# Antibody substitutions against an HTH gntR-type domain-containing protein

The site on this HTH gntR-type domain-containing protein posed a problem of mixed chemistry. Across its helices and loops, nonpolar side chains lay beside asparagines, threonines and positively charged residues. A binder had to cover the greasy patches without leaving polar groups buried and unpaired. All structures and binding effects described here were computed, and none was measured.

Target sequence: MKDDGRPLFLRIAEQVENSIVDGTLATEAQVPSTNELAAFHRINPATAAKGVNQLVTDGILYKKRGIGMFVAEGARERLLERRRESFARQYLAPLMAEADKLGLAADELKKMIDGWGDRT

Starting antibody Fv: VH: QVQLVQSGAEVKKPGSSVKVSCKASGGTFSEVFIHWVRQAPGQGLEYLGYIFTGEGSTNYNEKFKGRVTITADKSTSTAYMELSSLRSEDTAVYYCARLDAEDEDYYYFYWGQGTMVTVSS VL: DVVMTQSPLSLPVTLGQPASISCRSSQSIDDDDDFSLFYWFQQRPGQSPRRLIYKISKRDSGVPDRFSGSGSGTDFTLKISRVEAEDVGVYYCMQMYFFPYTFGQGTKLEIK

Backbone model:
Amino acid sequence: MKDDGRPLFLRIAEQVENSIVDGTLATEAQVPSTNELAAFHRINPATAAKGVNQLVTDGILYKKRGIGMFVAEGARERLLERRRESFARQYLAPLMAEADKLGLAADELKKMIDGWGDRT
Amino acid sequence: QVQLVQSGAEVKKPGSSVKVSCKASGGTFSEVFIHWVRQAPGQGLEYLGYIFTGEGSTNYNEKFKGRVTITADKSTSTAYMELSSLRSEDTAVYYCARLDAEDEDYYYFYWGQGTMVTVSS
Amino acid sequence: DVVMTQSPLSLPVTLGQPASISCRSSQSIDDDDDFSLFYWFQQRPGQSPRRLIYKISKRDSGVPDRFSGSGSGTDFTLKISRVEAEDVGVYYCMQMYFFPYTFGQGTKLEIK
Repeated sequence: MKDDGRPLFLRIAEQVENSIVDGTLATEAQVPSTNELAAFHRINPATAAKGVNQLVTDGILYKKRGIGMFVAEGARERLLERRRESFARQYLAPLMAEADKLGLAADELKKMIDGWGDRT
Repeated sequence: QVQLVQSGAEVKKPGSSVKVSCKASGGTFSEVFIHWVRQAPGQGLEYLGYIFTGEGSTNYNEKFKGRVTITADKSTSTAYMELSSLRSEDTAVYYCARLDAEDEDYYYFYWGQGTMVTVSS
Repeated sequence: DVVMTQSPLSLPVTLGQPASISCRSSQSIDDDDDFSLFYWFQQRPGQSPRRLIYKISKRDSGVPDRFSGSGSGTDFTLKISRVEAEDVGVYYCMQMYFFPYTFGQGTKLEIK
């Protein structure tokens, strides 16, 4: 697991979120238990529990008593919306800041984006 | 108060197995972590592994993988640690310890009294 | 495996004087101020270990206030403000962030 300076429990939560976003965990799919996540990532179950419980609090997962945790209806859509809302801060703002440093105009950036898939 | 009472001292020959019990009293035994730690004479503490009593899932220190088996019996509130293919360097005091998962912001760590296992020919 | 390195390994102290024990981890184990899986244990001669400190700095029930813990990242410290005769024993730090959980080598505190 990548050390990016964030708390470990948040990185665990992101791993579960990524599985929901990429479709590996579908709506109503059972999420691995906190103990399974802990064993896989070689971490304390308490850390995995803190990460997963944040997702329950956020309404991304829900608990079925005595059975486990499951992907809530609409979770993927909410995660995608949240990631789109943060996209500008995480990616566009740094891009625009670097473009300003390089003297790249907006039209030039648009052309680079338009041609991205065709570049060789 | 939770108390952990371990089985008595054992003397074993090399190549045999030992099974140490750890009986919990004074609290619940469901959905708790039971940890196993050992201490060779004059040495420090060494972690073996744990069991979660709720679903029986285990995790073992790779150093002991293949030789250590940790189990639990909810009906008797007892956890067990079995170590096989014993060697003289396995001579140690074996402790069980309980981390109370019911305390959301606070983990109680209760230790058993220890079980001396002596491996000699 | 995360290696926990204690210093010193032997600590002779005069009664009533302060003592300080250092523990260094081979990788960062500090997470959240209210969620740290770092502990100090005391083992008196002939006894089971006893937890003194959890969450880096919080004293366990029944632990005298002369014991204090501090630290972050990779560097952690246990301090005893005034050593008493009952403090004789071996002190271990422990991390429970990364499996397998690991202890420091121990620091033997003795009265001069």

Residues are numbered sequentially along each chain, not by an antibody scheme. Each mutant was made from and compared with the current lead, initially the starting Fv.

## Light-chain F35Y, F98M, F99Y and Y101R

In CDR-L1, light-chain F35 rested against target A46, T47 and K50. In CDR-L3, F98 covered target L8 and I43, F99 held target R42 through packing and backbone hydrogen bonds, and Y101 lay against target N44. Substituting all four was predicted to be damaging. The mutant had no reliable modelled pose, so the cause was uncertain, though a new arginine near an already basic site may have contributed.

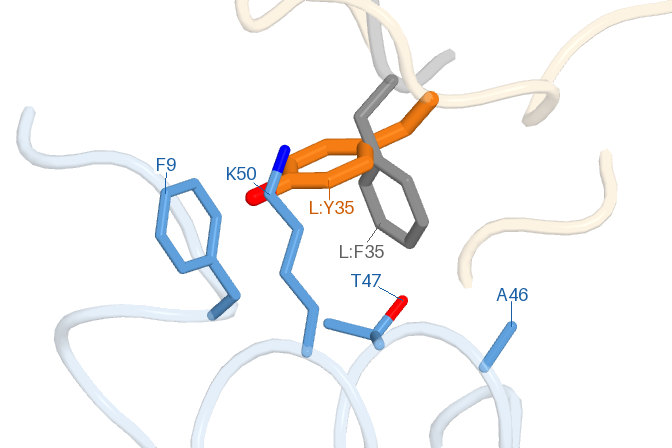
Light-chain F35Y is overlaid on the earlier pose near target F9, A46, T47 and K50, with the old side chain gray, the new one orange and target residues blue. Dashes in these pictures mark polar contacts in a single prediction; the discussion ignores those that don't recur across predictions.

## Light-chain M96H and F99D

Light-chain M96 made a backbone hydrogen bond to target N44, while F99 bonded to and leaned on target R42. With histidine and aspartate in their places, the mutant ranked lower. It could not be placed with confidence. Aspartate can pair with arginine, but any such benefit may have been outweighed by removing nonpolar bulk from CDR-L3.

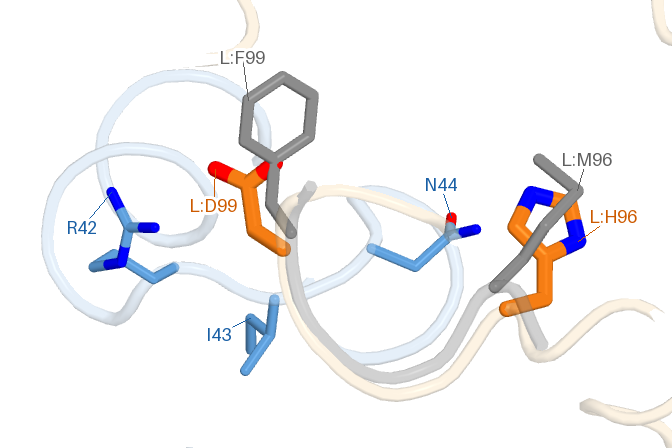
Light-chain M96H and F99D are overlaid on the earlier pose beside target R42, I43 and N44.

## Heavy-chain F52K and Y107W, light-chain D31M and F99W

Heavy-chain F52 only grazed target N35, and heavy-chain Y107 met target A46. Light-chain D31 had no consistent partner, whereas F99 engaged target R42. The four substitutions gave a predicted loss. No dependable complex emerged, and the effects of altered charge and larger rings could not be separated.

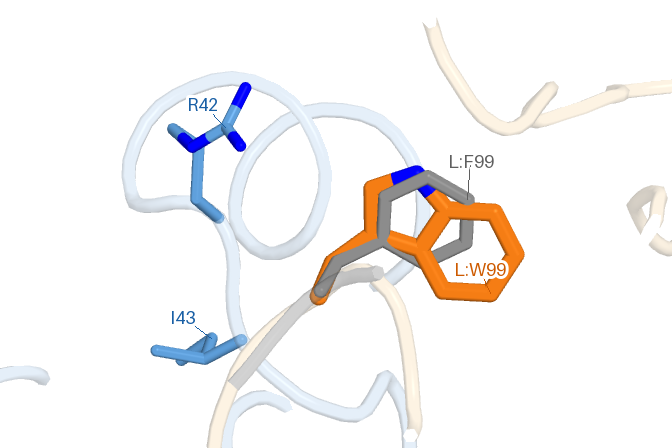
Light-chain F99W is shown with target R42 and I43.

## Heavy-chain Y50W and S57G

In CDR-H2, heavy-chain Y50 lay against target P45, and S57 hydrogen-bonded to target N35. Enlarging the first and removing the side chain of the second was predicted to be damaging. The binding geometry was unresolved. Glycine cannot supply serine's hydroxyl, and tryptophan may have crowded the proline.

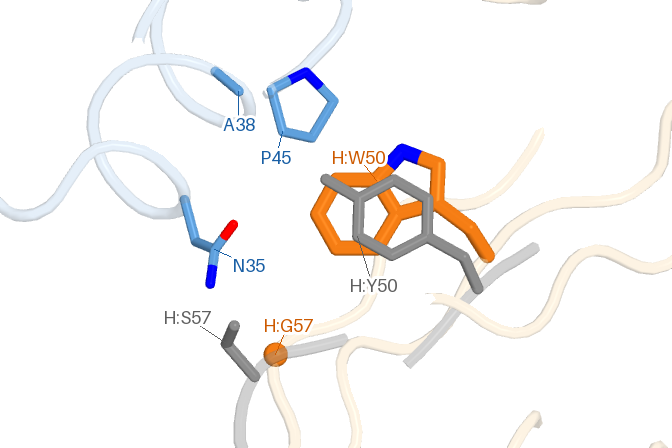
Heavy-chain Y50W and S57G appear beside target N35, A38 and P45.

## Light-chain D31E, D32G, F99L and Y101F

Neither light-chain D31 nor D32 had a lasting target contact, while F99 and Y101 sat against target R42 and N44, respectively. This mutant ranked higher and became the current lead.

Light-chain E31 now reached target P7 and L8 and hydrogen-bonded to the L8 backbone, plausibly because glutamate is a methylene longer than aspartate. Light-chain L99 preserved the interactions with target R42 and also touched I43. Light-chain F101 still met target N44 without a hydroxyl, and G32 remained unengaged. In the framework, light-chain D1 gained a salt bridge to target R42. No single substitution could be credited.

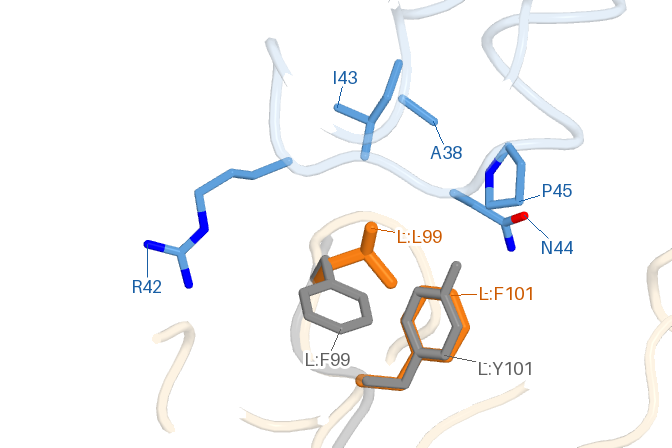
Light-chain F99L and Y101F are shown with target A38, R42, I43, N44 and P45.

## Heavy-chain F33P and Y50F, light-chain E31D and F98Y

Heavy-chain F33 and Y50 both contacted target P45. Light-chain E31 engaged target P7 and L8, and light-chain F98 covered target L8 and I43. Changing them together produced a large predicted loss. With no trustworthy pose, several explanations remained open: proline may have distorted CDR-H1, aspartate may have fallen short of the L8 backbone, or the new hydroxyl may have suited the nonpolar patch poorly.

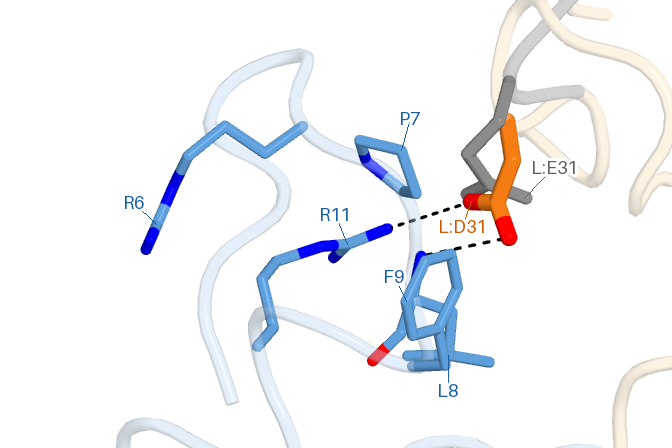
Light-chain E31D appears with target R6, P7, L8, F9 and R11.

## Heavy-chain Y50N and light-chain L99V

Heavy-chain Y50 supplied a ring against target P45, and light-chain L99 contacted target R42 and I43. The mutant with smaller residues at both positions ranked lower. Its pose shifted, and heavy-chain N50 made no persistent contact, although light-chain V99 retained leucine's interactions. The lost packing on proline, a good partner for aromatic rings, seemed the likelier cause.

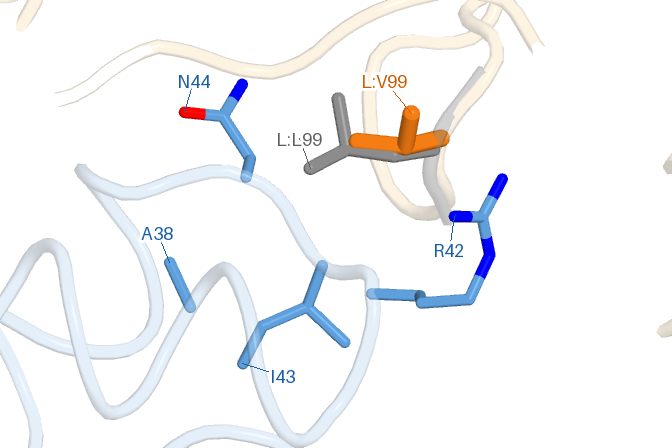
Light-chain L99V is drawn beside target A38, R42, I43 and N44.

## Light-chain F101N

Light-chain F101 pressed against target N44. Replacing it with asparagine was predicted to be severely damaging, and no credible pose remained. Because this substitution stood alone, it suggested that the ring's bulk mattered, either for enclosing N44 or for supporting CDR-L3. A polar target residue did not necessarily call for a polar neighbor.

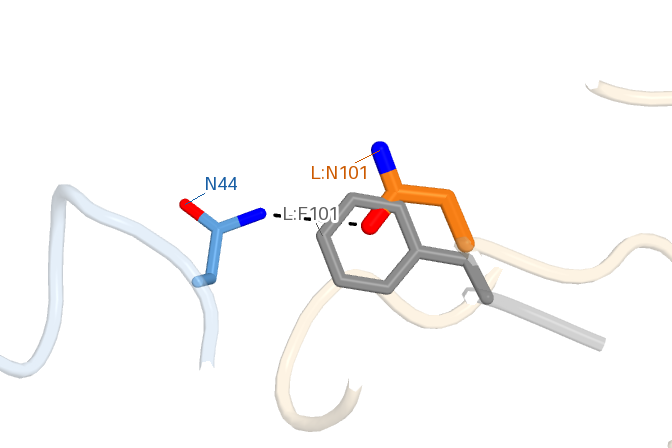
Light-chain F101N is shown next to target N44.

## Light-chain Y97L

Light-chain Y97 engaged target N44 through a hydrogen bond between their backbones. Leucine here was predicted to be advantageous, and the mutant became the current lead. L97 kept that bond and added packing against target L8 and T47. Its branched aliphatic side chain probably fitted a space that the flat tyrosine ring had not used.

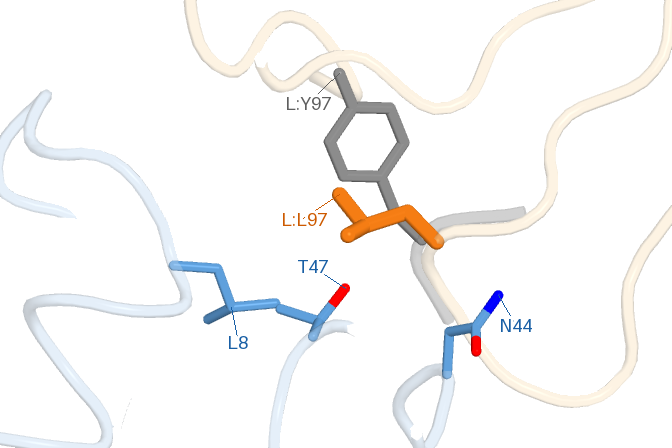
Light-chain Y97L appears with target L8, N44 and T47.

## Heavy-chain T58Q and E104P, light-chain L97K and F101L

Heavy-chain T58 had no regular partner, but E104 formed a salt bridge with target K50 in the current lead. Light-chain L97 contacted target L8, T47 and N44, the last shared with light-chain F101. The combined mutant ranked far lower. Its contacts could not be established. Plausible costs included removing the salt bridge, placing a charge against L8 and losing the ring beside N44.

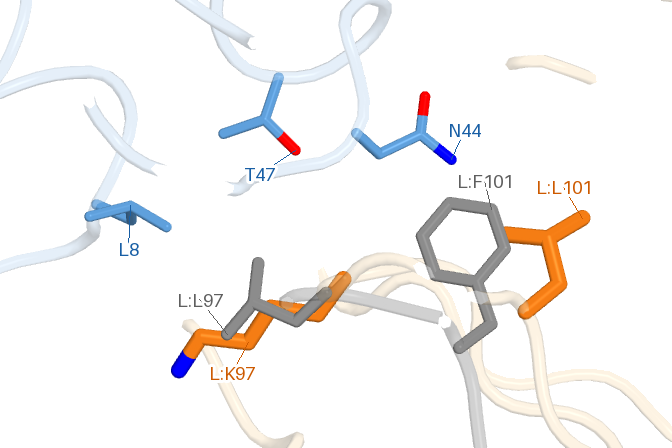
Light-chain L97K and F101L are drawn with target L8, N44 and T47.

## Heavy-chain Y50L and light-chain E31Y

Heavy-chain Y50 covered target P45, while light-chain E31 lay along target P7 and L8 and bonded to the L8 backbone. A large predicted loss followed their substitution, with no well-defined complex. Leucine may have covered the proline less well, and tyrosine probably could not reproduce the carboxylate's hydrogen bond.

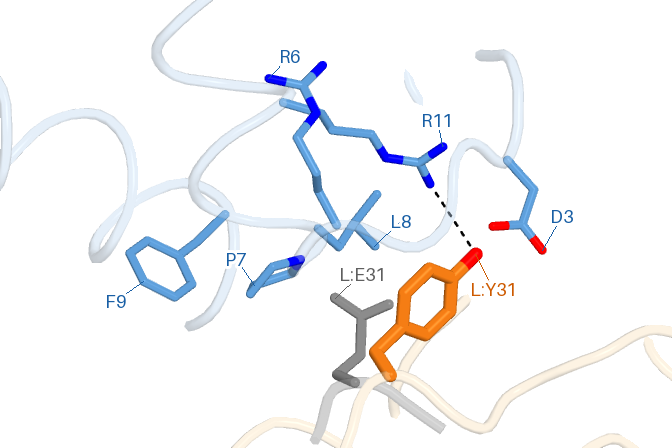
Light-chain E31Y is shown among target D3, R6, P7, L8, F9 and R11.

## Light-chain L97I and F98H

Light-chain L97 and F98 shared target L8, with L97 also reaching target T47 and F98 reaching target I43. This pair of substitutions was predicted to be damaging. Light-chain I97 kept the backbone bond to target N44 but lost the packing, and H98 only brushed target L8, R42 and I43. Isoleucine's earlier branch point and histidine's smaller, more polar ring probably left the hydrophobic patch poorly covered.

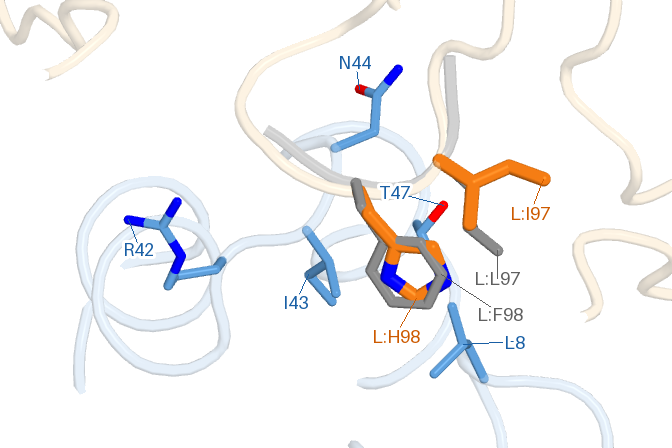
Light-chain L97I and F98H appear beside target L8, R42, I43, N44 and T47.

## Heavy-chain F33Y and E102Y

Heavy-chain F33 in CDR-H1 touched target P45, while E102 in CDR-H3 had no stable contact. Tyrosines at both positions brought a predicted gain and were carried into the current lead. Y33 stayed on P45 and added packing and a hydrogen bond with target N35, whereas Y102 found no consistent partner in this model. The hydroxyl of Y33 offered the most visible explanation, but neither substitution was tested alone.

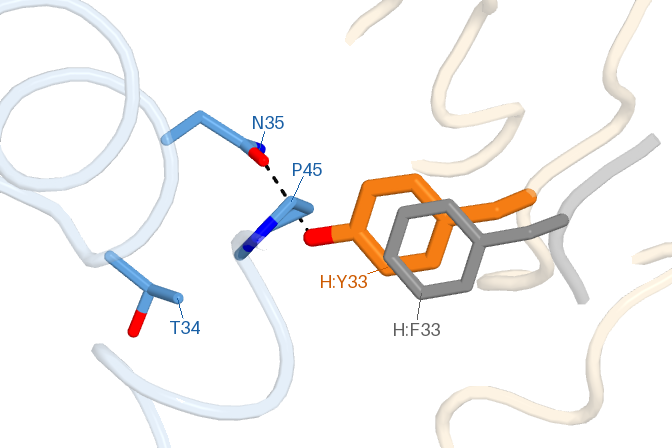
Heavy-chain F33Y is drawn with target T34, N35 and P45.

## Light-chain D34E

Light-chain D34 in CDR-L1 made no sustained contact with the target. Glutamate was predicted to be tolerated, ranking about level, and the current lead was kept. E34 was likewise unengaged, consistent with a change that preserved charge and reached nothing new.

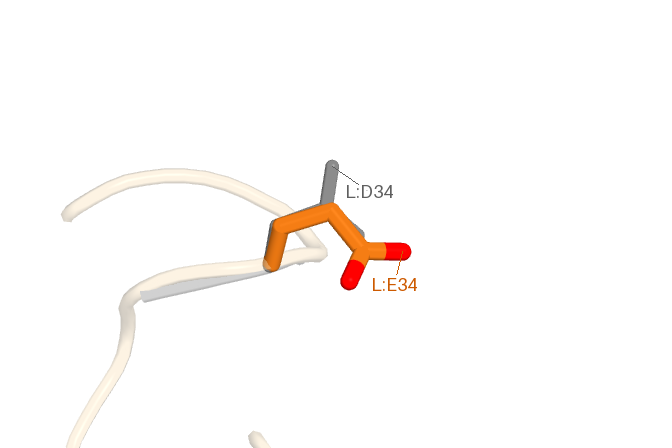
Light-chain D34E is shown with no target residue close enough to draw.

## Heavy-chain Y106G

Heavy-chain Y106 in CDR-H3 lacked a regular target partner. Reducing it to glycine left the ranking essentially unchanged, and the substitution was not carried forward. G106 gained no contact, and the ring appeared to have been dispensable.

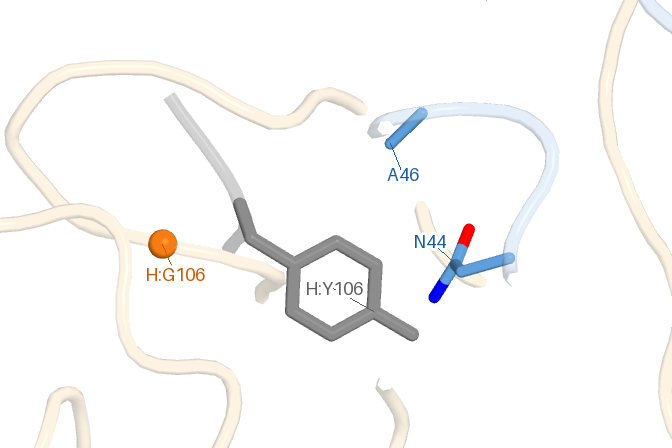
Heavy-chain Y106G appears near target N44 and A46.

## Heavy-chain S57Y and Y106H, light-chain F35W and L99V

In the current lead, heavy-chain S57 rested on target N35, and Y106 was unengaged. Light-chain F35 now lay against target P7, F9 and K50, and light-chain L99 against target R42 and I43. The mutant ranked lower.

Heavy-chain Y57 touched target N35 and E36, while H106 stayed free. Light-chain W35 contacted target A46 and K50 but left P7 and F9, and light-chain V99 lost part of the hydrogen bonding to target R42. Elsewhere, light-chain L97 picked up packing on target T47, but light-chain E31 lost a salt bridge to target R11. The losses around CDR-L1 and R42 may have outweighed the additions.

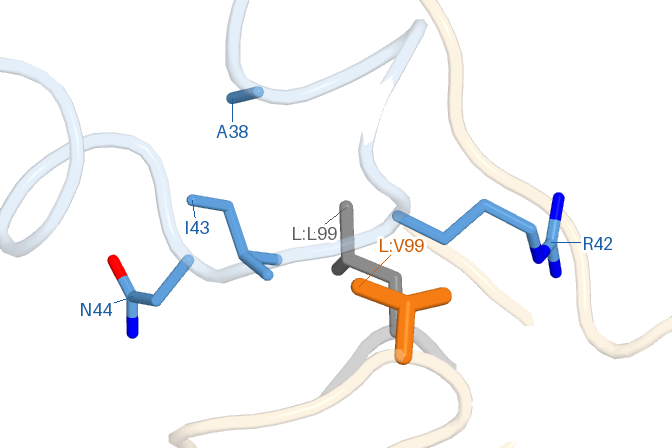
Light-chain L99V is shown with target A38, R42, I43 and N44.

## Heavy-chain G54S and light-chain D34E

Neither heavy-chain G54 in CDR-H2 nor light-chain D34 held a lasting target contact. Together, the substitutions were predicted to be advantageous and were adopted. Neither new residue engaged the target consistently, so their contacts did not explain the gain. Since D34E alone had been neutral, serine may have helped, alone or in combination, perhaps by restraining its loop.

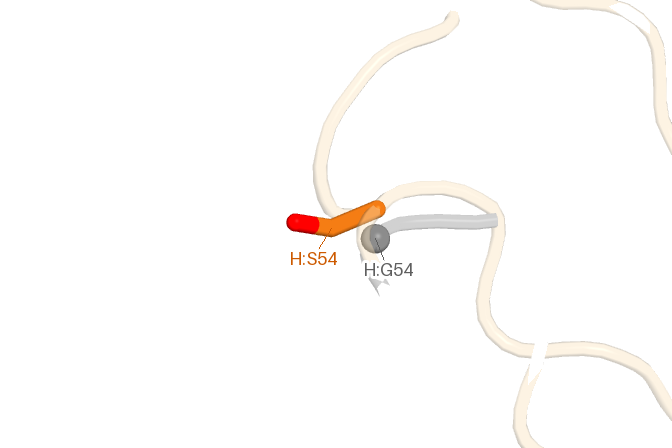
Heavy-chain G54S is shown with no target residue near enough to draw.

## The resulting design

The last mutant was the best overall and ranked far higher than the starting Fv. It carried heavy-chain F33Y, G54S and E102Y, and light-chain D31E, D32G, D34E, Y97L, F99L and Y101F.

Final sequence: VH: QVQLVQSGAEVKKPGSSVKVSCKASGGTFSEVYIHWVRQAPGQGLEYLGYIFTSEGSTNYNEKFKGRVTITADKSTSTAYMELSSLRSEDTAVYYCARLDAYDEDYYYFYWGQGTMVTVSS VL: DVVMTQSPLSLPVTLGQPASISCRSSQSIDEGDEFSLFYWFQQRPGQSPRRLIYKISKRDSGVPDRFSGSGSGTDFTLKISRVEAEDVGVYYCMQMLFLPFTFGQGTKLEIK

Its interface was predicted with confidence. In this model, heavy-chain Y102 lay against target A46, T47 and K50 and hydrogen-bonded to T47, contacts absent when it was introduced.

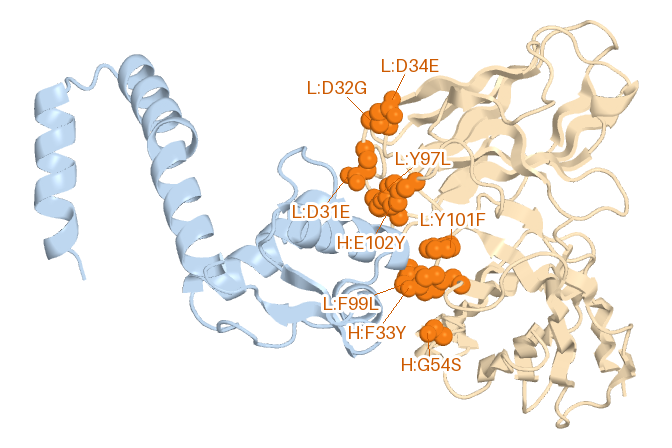
The whole final complex is shown with the target pale blue, the binder pale orange and side chains that differ from the start as orange spheres.

## What this target wanted from a binder

The predictions favored a CDR-L3 that met target R42 and N44 with backbone hydrogen bonds and covered the surrounding surface with nonpolar side chains. On the light chain, that meant leucine at 97 against target L8, phenylalanine at 98 across L8 and I43, leucine at 99 against R42 and I43, and an aromatic ring at 101 beside N44. Light-chain E31 reached the target L8 backbone, F35 covered target P7, F9 and K50, and D1 paired with target R42.

On the heavy chain, the favored designs used tyrosines: at 33 for target N35 and P45, at 50 for P45, and at 102 for the surface around T47.

The clearest thing to avoid was a small polar residue at light-chain 101. Mutants that put charge into light-chain 97, 99 or 101, or replaced heavy-chain Y50 or light-chain E31, F35 or F98, also ranked lower, although those substitutions always came with others.